The target was UPF0248 protein APE_0939 from Aeropyrum pernix: MGRRRSDIYEAVRRVLNYPLEDRGDYSIVYRHRVEGVGEVLREARLESVARVDKWAVHLVNGDSIPLHRIVEIRGPRGETVWRRGLGWLEDLSSRRRTAD

The starting antibody Fv, numbered sequentially along each chain, was: VH: EVQLLESGGGLVQPGGSLRLSCAASGFTFSSYYMSWVRQAPGKGLEWVSSISGSGGSTYYADSVKGRFTISRDNSKNTLYLQMNSLRAEDTAVYYCAREPDYRSDSADDSAVWGQGTTVTVSS VL: QAVLTQPASLSASPGASASLTCTLRSGLHVGLRNIYWYQQKPGSPPQYLLRYLSDSDKQQGSGVPSRFSGSKDASANAGILLISGLQSEDEADYYCMINQIKSQVFGGGTKLTVL

This is the structural model for those sequences.
């Protein structure tokens, strides 16, 4: 059991702060408990995120997603760009700004 | 019914230019990534370019980068491909495609292809 | 190494099953990717068949018979299109596709012959 939440915290902060034109279409995937079923995976688009702190992602609707439940970050077309245990799987730095 | 109709193909000399259009209907055009995919005679499918729903993100295959420009006019439900500096290897049927929305459970949000328009680059 | 590798051809008898593979190059993880499958008959545009991420996250295309299904072989790093109860009209070219952050990538296609 790792004490570390900085990996997912830093990953979410990076995507939220990096100047990606389609950032709002990125998403986080997290475990969610459903009564009578157990845990399922759910997806929240980054456009719905108000902020992140060391404990949770806080949504604009007032809901919060604890960081330890987040398992991956997905790009706009569903490709996994970050995965818990694996880290970054895509190089976001190549979207460097040019004029326009 | 979702429909995509390409136009603008034709015969052009190497070094020439052509502009392809794709008229979309039957869905909310601005909500979908769109792409151009081409197929040379007797060959497989080759992705050419993609554009986000807003038009803010564009992507190109290395083989066309710097020569081709994808664009869209969401007020006219039309996708475009401006092709410059054409080469013989650009000869293909060009398909307009709506990219699938993997977040949707509806089959209505799946991939759709047009009938294609033929581009022939020949001396 | 190609990003996606498909065998060039495959033959199977009517009523049998065909298993079409789409192998991702090393460095890509098939378990993390939606695998899209398309069918193309001669003289026609491709048609969407299905998308497969997992048994709980997949989609069948509109009007696509249930005898078409997707799966994955993690040990081979491959997506699989299974066609059961083969019919003569299943003779076609089959393409797999994945999205990457800056591109789409198609496999080279498999020509399925139904003998």
């Amino acid at each position: 059991m790792g004490r570390r939440r900085s990996d997912i915290y830093e990953a979410v902060r990076r995507v939220l702060n990096y100047p990606l034109e389609d950032r709002g279409d990125y998403s986080i995937v997290y475990r969610h408990r459903v009564e009578g079923v157990g845990e399922v995976l759910r997806e929240a688009r980054l456009e719905s995120v108000a902020r992140v702190d060391k404990w949770a992602v806080h949504l604009v609707n007032g809901d919060s997603i604890p960081l330890h439940r987040i398992v991956e970050i997905r790009g706009p077309r569903g490709e996994t760009v970050w995965r818990r245990g694996l880290g970054w799987l895509e190089d976001l730095s190549s979207r460097r700004r040019t004029a326009d | 019914e979702v429909q995509l109709l390409e136009s603008g193909g034709g015969l052009v000399q190497p070094g020439g230019s052509l502009r392809l259009s794709c008229a979309a209907s039957g869905f909310t055009f601005s909500s979908y990534y769109m792409s151009w995919v081409r197929q040379a005679p007797g060959k497989g499918l080759e992705w050419v370019s993609s554009i986000s729903g807003s038009g803010g993100s564009t992507y190109y295959a290395d083989s066309v980068k710097g020569r081709f420009t994808i664009s869209r006019d969401n007020s006219k439900n039309t996708l475009y491909l401006q092709m410059n500096s054409l080469r013989a290897e650009d000869t293909a049927v060009y398909y307009c495609a709506r990219e699938p929305d993997y977040r949707s459970d509806s089959a209505d949000d799946s991939a759709v292809w047009g009938q294609g328009t033929t581009v022939t680059v020949s001396s | 190494q190609a990003v996606l590798t498909q065998p060039a051809s495959l033959s199977a008898s009517p009523g049998a099953s065909a298993s079409l593979t789409c192998t991702l190059r090393s460095g890509l993880h098939v378990g993390l990717r939606n695998i899209y499958w398309y069918q193309q008959k001669p003289g026609s545009p491709p048609q969407y068949l299905l998308r497969y991420l997992s048994d709980s996250d997949k989609q069948q295309g509109s009007g696509v018979p249930s005898r078409f299904s997707g799966s994955k072989d993690a040990s081979a790093n491959a997506g699989i299109l299974l066609i059961s109860g083969l019919q003569s009209e299943d003779e076609a070219d089959y393409y797999c596709m994945i999205n990457q952050i800056k591109s789409q990538v198609f496999g080279g296609g498999t020509k399925l012959t139904v003998l």

None of these binders was made or assayed, so every structure and outcome here is a prediction.

The first trial combined heavy Y102D, R103S and A107D with light N99R. Heavy Y102 had packed against target E43, R74, R77 and G78, and heavy R103 had salt-bridged target E43. Light N99 had contacted target R77, while heavy A107 had no steady partner. In this model, the set appeared to leave the binder worse at binding. No reliable pose emerged, and the loss could not be assigned to any one mutation.

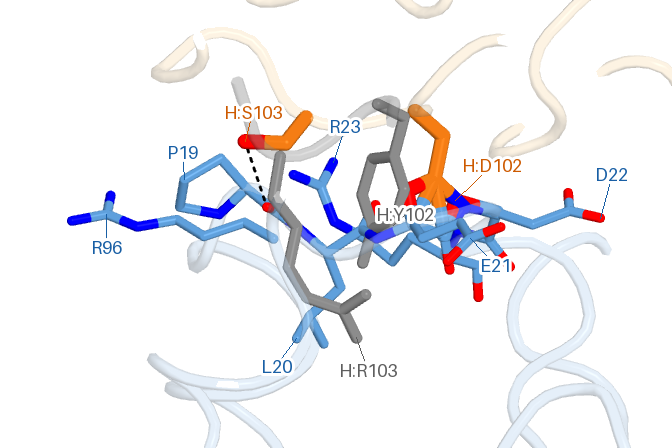
Heavy Y102D and R103S near target E21, D22 and R23, with the old binder overlaid on the new pose (old side chains gray, new ones orange, target blue). These views use one predicted model apiece and draw its polar contacts as dashes; the text follows the consensus of the predictions, so the two can differ.

Trial 2, heavy Y33M, replaced a ring that rested against target P76 and R77. When introduced, it impaired predicted binding. The methionine could not be placed with confidence; perhaps a flexible chain supported that loop less well than a flat ring.

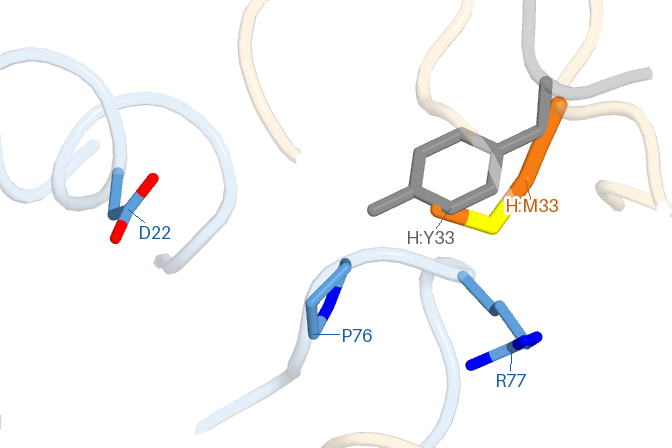
Heavy Y33M with target D22, P76 and R77.

Trial 3 was light S103E, where the serine's backbone had hydrogen-bonded to target R77. My read on the prediction was a probable loss in affinity. The resulting pose was uncertain. Glutamate has the same backbone, so I suspect its size or charge was the problem.

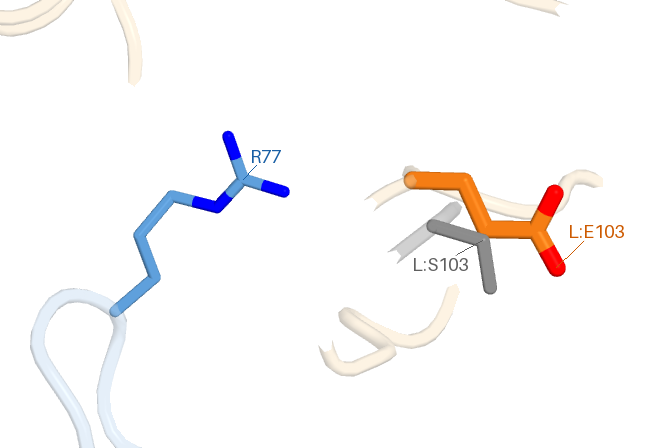
Light S103E with target R77.

Trial 4, heavy S57T, altered a serine that only grazed target E21 and D22. The modelled binder appeared no better or worse, and the parent sequence stayed. Threonine hydrogen-bonded to target D22, but heavy R103 lost its salt bridge to target E43 and its bonds to the target backbone, possibly cancelling the benefit.

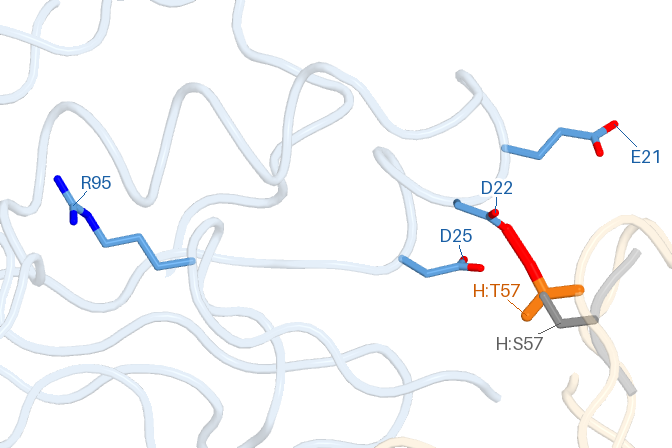
Heavy S57T with target E21, D22 and D25.

In trial 5, light N99L replaced an asparagine that lay against target R77 and hydrogen-bonded to its backbone. The mutation weakened predicted binding. There was no dependable pose to inspect, though leucine's side chain could not have supplied that bond.

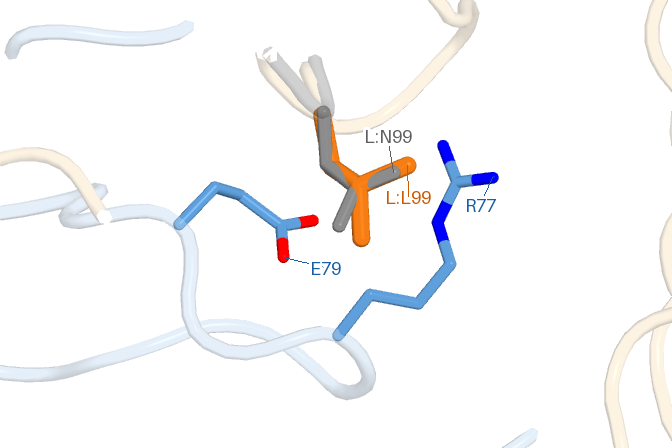
Light N99L with target R77 and E79.

Trial 6 combined light L32G, N99Y, K102H and Q104D. Light L32 had contacted target T80 and R83, light N99 and (faintly) Q104 had met target R77, and light K102 had bonded to target S94. I read the computed result as probably lower affinity. With four mutations and an unsettled pose, the cause remained open.

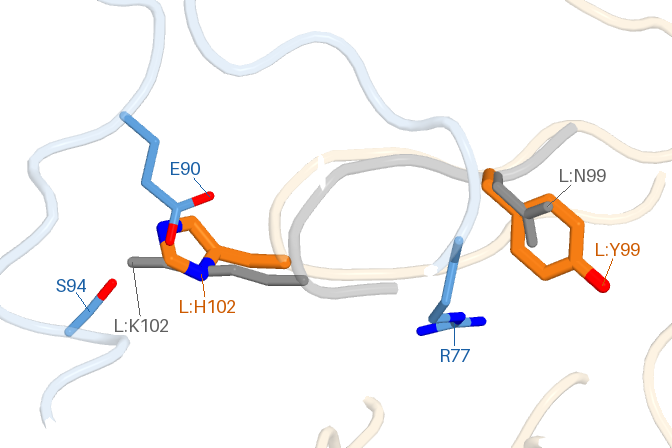
Light K102H and N99Y with target R77, E90 and S94, the old binder overlaid on the new pose.

Trial 7, light L53K, changed a CDR-L2 leucine that just brushed target R74. In the model, it appeared to improve binding, and it entered the parent sequence. The lysine salt-bridged E72 on a target strand, and light N34 gained a hydrogen bond to the backbone of target G78. These gains probably outweighed repulsion from nearby target R74.

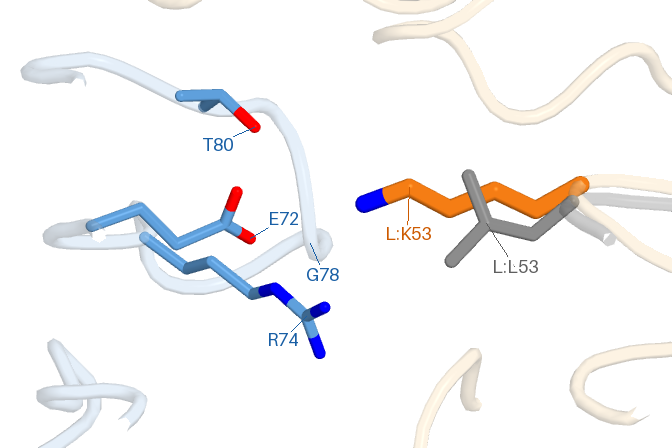
Light L53K with target E72, R74 and G78.

Trial 8 was heavy S54R, at a serine then hydrogen-bonded to target D22. It had no real effect on predicted binding and was not kept. The arginine salt-bridged target E47, but heavy Y102 lost its bond to target E43 amid other shifts, suggesting an even trade.

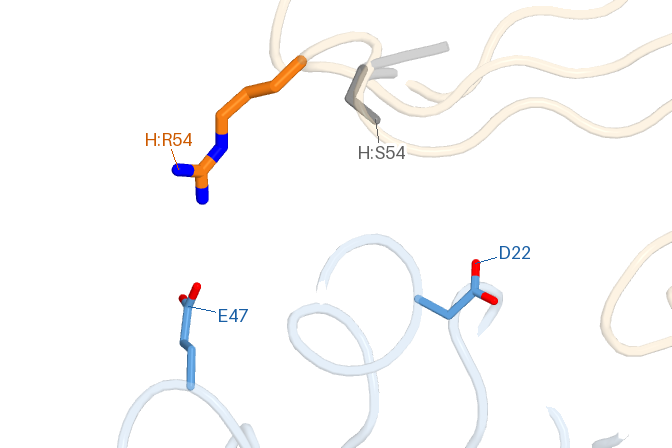
Heavy S54R with target D22 and E47.

Trial 9, light N99E, put an acid where asparagine had leaned on target R77. I took the prediction as a probable large loss in affinity. The model found no convincing pose. Arginine, leucine and tyrosine had also appeared here in losing designs, so fit may have mattered more than charge.

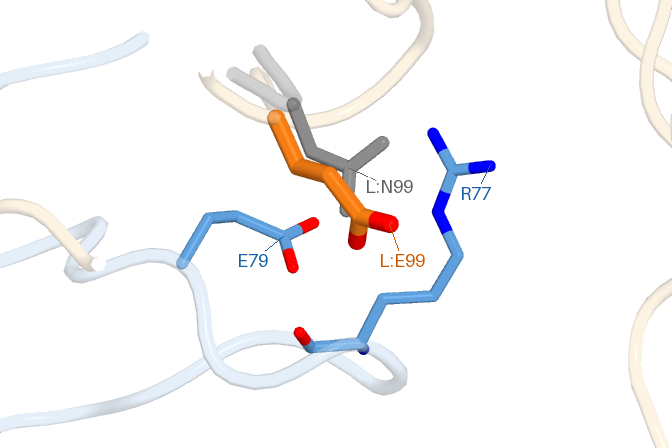
Light N99E with target R77 and E79.

Trial 10 was heavy Y102Q. The tyrosine had hydrogen-bonded to target S27 and E43 and covered target R77 and G78. The modelled binder appeared worse. Glutamine engaged only target G78, and heavy R103 switched its salt bridge from target E43 to D25, so a looser hold on E43 may have contributed.

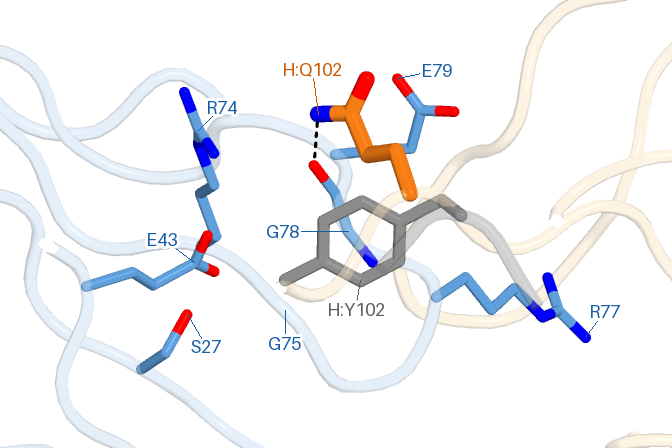
Heavy Y102Q with target S27, E43, R77 and G78.

Trial 11 combined heavy Y33W and A111S with light K53L and N99L. Heavy Y33 had touched target D22, P76 and R77, and heavy A111 nothing consistently. Light K53 had paired with target E72, and light N99 had rested on target R77. Together the mutations severely impaired predicted binding. No trustworthy pose remained, but light K53L undid an earlier gain and light N99L had already hurt alone, making both suspects.

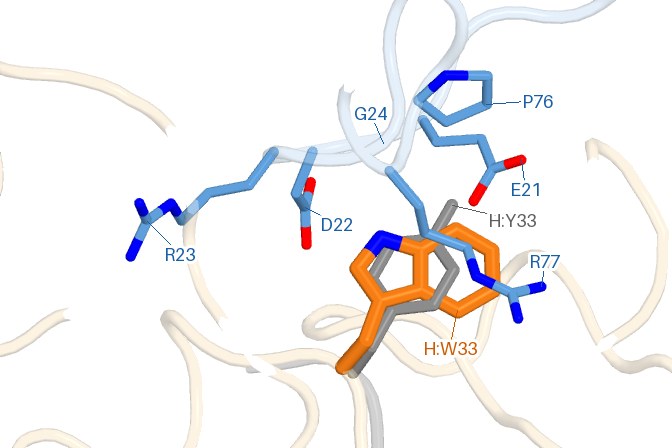
Heavy Y33W with target D22, P76 and R77.

Trial 12, light K53Y, replaced the lysine paired with target E72 beside R74. My read on the model was a probable steep drop in affinity. The new contacts were unclear, but tyrosine could not keep the salt bridge, and its ring may have been too bulky.

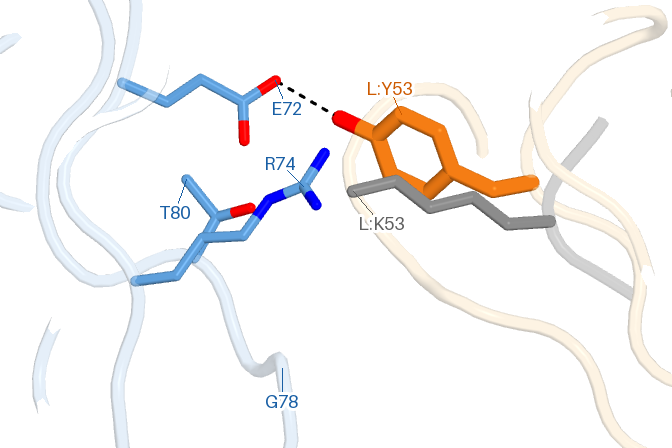
Light K53Y with target E72, R74 and T80.

Trial 13, heavy Y102S, removed the ring that contacted target S27, E43, R77 and G78. In this model, the binder appeared better, and the mutation joined the parent sequence. Serine hydrogen-bonded to the backbone of target R77. Heavy R103 settled against target G78, light L32 against target L89, and light N34 against target E79. A small residue may have allowed repacking that the longer glutamine did not.

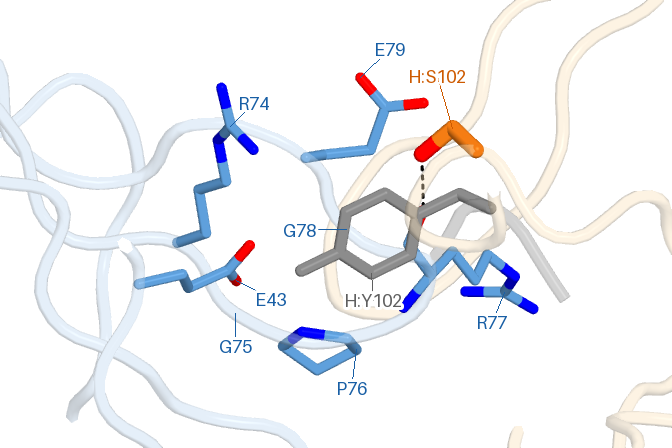
Heavy Y102S with target E43, R77 and G78.

Trial 14 was heavy Y33W, where tyrosine now bonded to target D25 and packed against it and target R77. Introduced alone, it left predicted binding about the same and was dropped. Tryptophan kept the R77 contact while heavy S57 and Y59 picked up target D25, perhaps compensating for the missing hydroxyl.

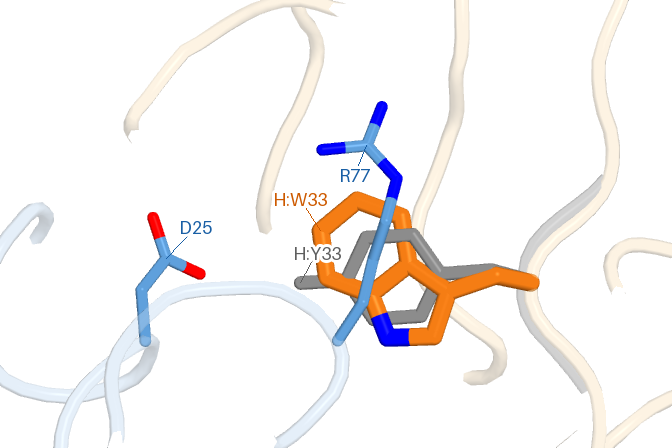
Heavy Y33W with target D25 and R77, the old binder overlaid on the new pose.

Trial 15 combined heavy Y33W, S57T and S102Y with light L32I. In that order, the old residues had contacted target D25 and R77; D22; the R77 backbone; and L86 and L89. I read the prediction as a likely loss in affinity. Tryptophan kept only target R77, threonine held target D22, tyrosine regained target E43, and isoleucine met target T80 and L89. Reversing trial 13 plausibly cost something, though the contacts gave no clear explanation.

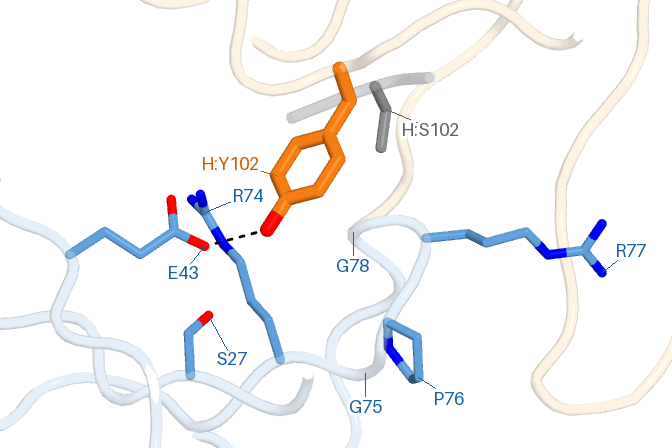
Heavy S102Y with target E43, R74, R77 and G78.

Trial 16 joined heavy S102Y and A111W with light K53F and I101R. Heavy S102 had bonded to target R77, heavy A111 had no regular contact, and light K53 had by then bonded to target T80. Light I101 had nestled against target V81, E90 and L92. The modelled binder appeared far worse, with no credible pose. Putting a charge against that partly hydrophobic patch was one possible cause, but light I101R was never tried alone.

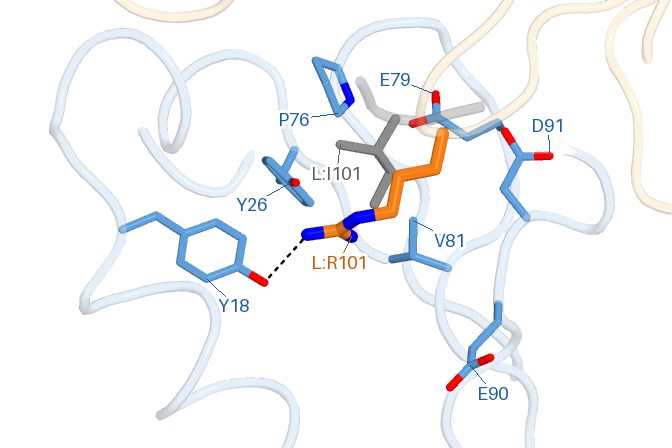
Light I101R with target Y26, E79, V81 and E90.

Trial 17 combined heavy G53K, S54R, S57T and S102Y. The first two positions had lacked steady contacts, while heavy S57 had bonded to target D22 and heavy S102 to the backbone of target R77. Introduced together, they improved predicted binding, and all four entered the parent sequence. Heavy R54 salt-bridged target E21, and heavy T57 packed against target L20 and D22 while hydrogen-bonding to E21 and D22. Heavy Y102 recovered target E43, whereas heavy K53 merely sat near the like-charged target R45. A fuller grip on the acidic loop seemed the likeliest reason, but no single mutation earned the credit: heavy S54R and S57T had each been neutral in earlier backgrounds.

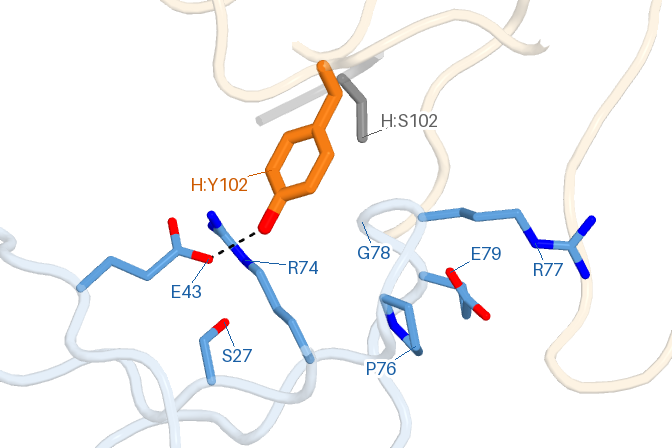
Heavy S102Y with target S27, E43, R74 and R77.

Trial 18, light K102H, replaced a lysine bonded to the backbone of target S94. My read on the computed affinity was probably no real difference, so the parent sequence stood. Histidine hydrogen-bonded to target Y18, S94 and R96, but heavy R54 lost its salt bridge to target E21, which may have offset the additions.

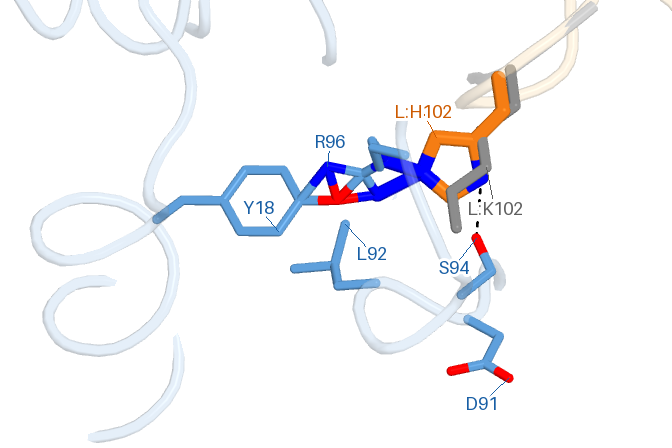
Light K102H with target Y18, S94 and R96.

The best design came from trial 17 and carried heavy G53K, S54R and S57T plus light L53K. It was predicted to bind far better than the start, with moderate confidence in its interface: VH: EVQLLESGGGLVQPGGSLRLSCAASGFTFSSYYMSWVRQAPGKGLEWVSSISKRGGTTYYADSVKGRFTISRDNSKNTLYLQMNSLRAEDTAVYYCAREPDYRSDSADDSAVWGQGTTVTVSS VL: QAVLTQPASLSASPGASASLTCTLRSGLHVGLRNIYWYQQKPGSPPQYLLRYKSDSDKQQGSGVPSRFSGSKDASANAGILLISGLQSEDEADYYCMINQIKSQVFGGGTKLTVL

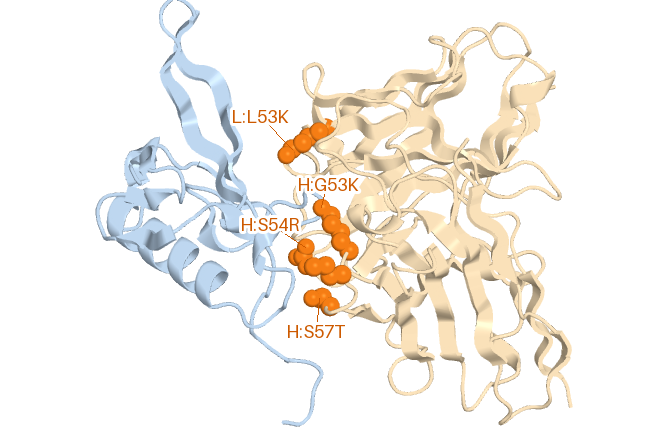
The final complex, with the target pale blue, the binder pale orange and side chains that differ from the start as orange spheres.

Overall, the predictions favored a binder that surrounded target R77. Heavy E99 supplied a salt bridge, heavy S50 and the backbones of light Q100 and S103 supplied hydrogen bonds, and heavy Y33 and light N99 packed against it. The preferred side chains were an aromatic at heavy 33, asparagine at light 99 and serine at light 103. Nearby, heavy R103 paired with target E43, and heavy 102 took serine or tyrosine depending on its background.

Around that core, the models favored lysine at light 53 near target E72, the one retained mutation that helped alone. They also favored a CDR-H2 presenting arginine and hydroxyl groups to target E21 and D22, and they retained hydrophobic light I101 against target Y26, V81 and L92. They argued against aromatics at light 53, methionine at heavy 33 and glutamine at heavy 102. Glutamate at light 99 or 103 was also disfavored, however inviting an acid beside target R77 might have looked.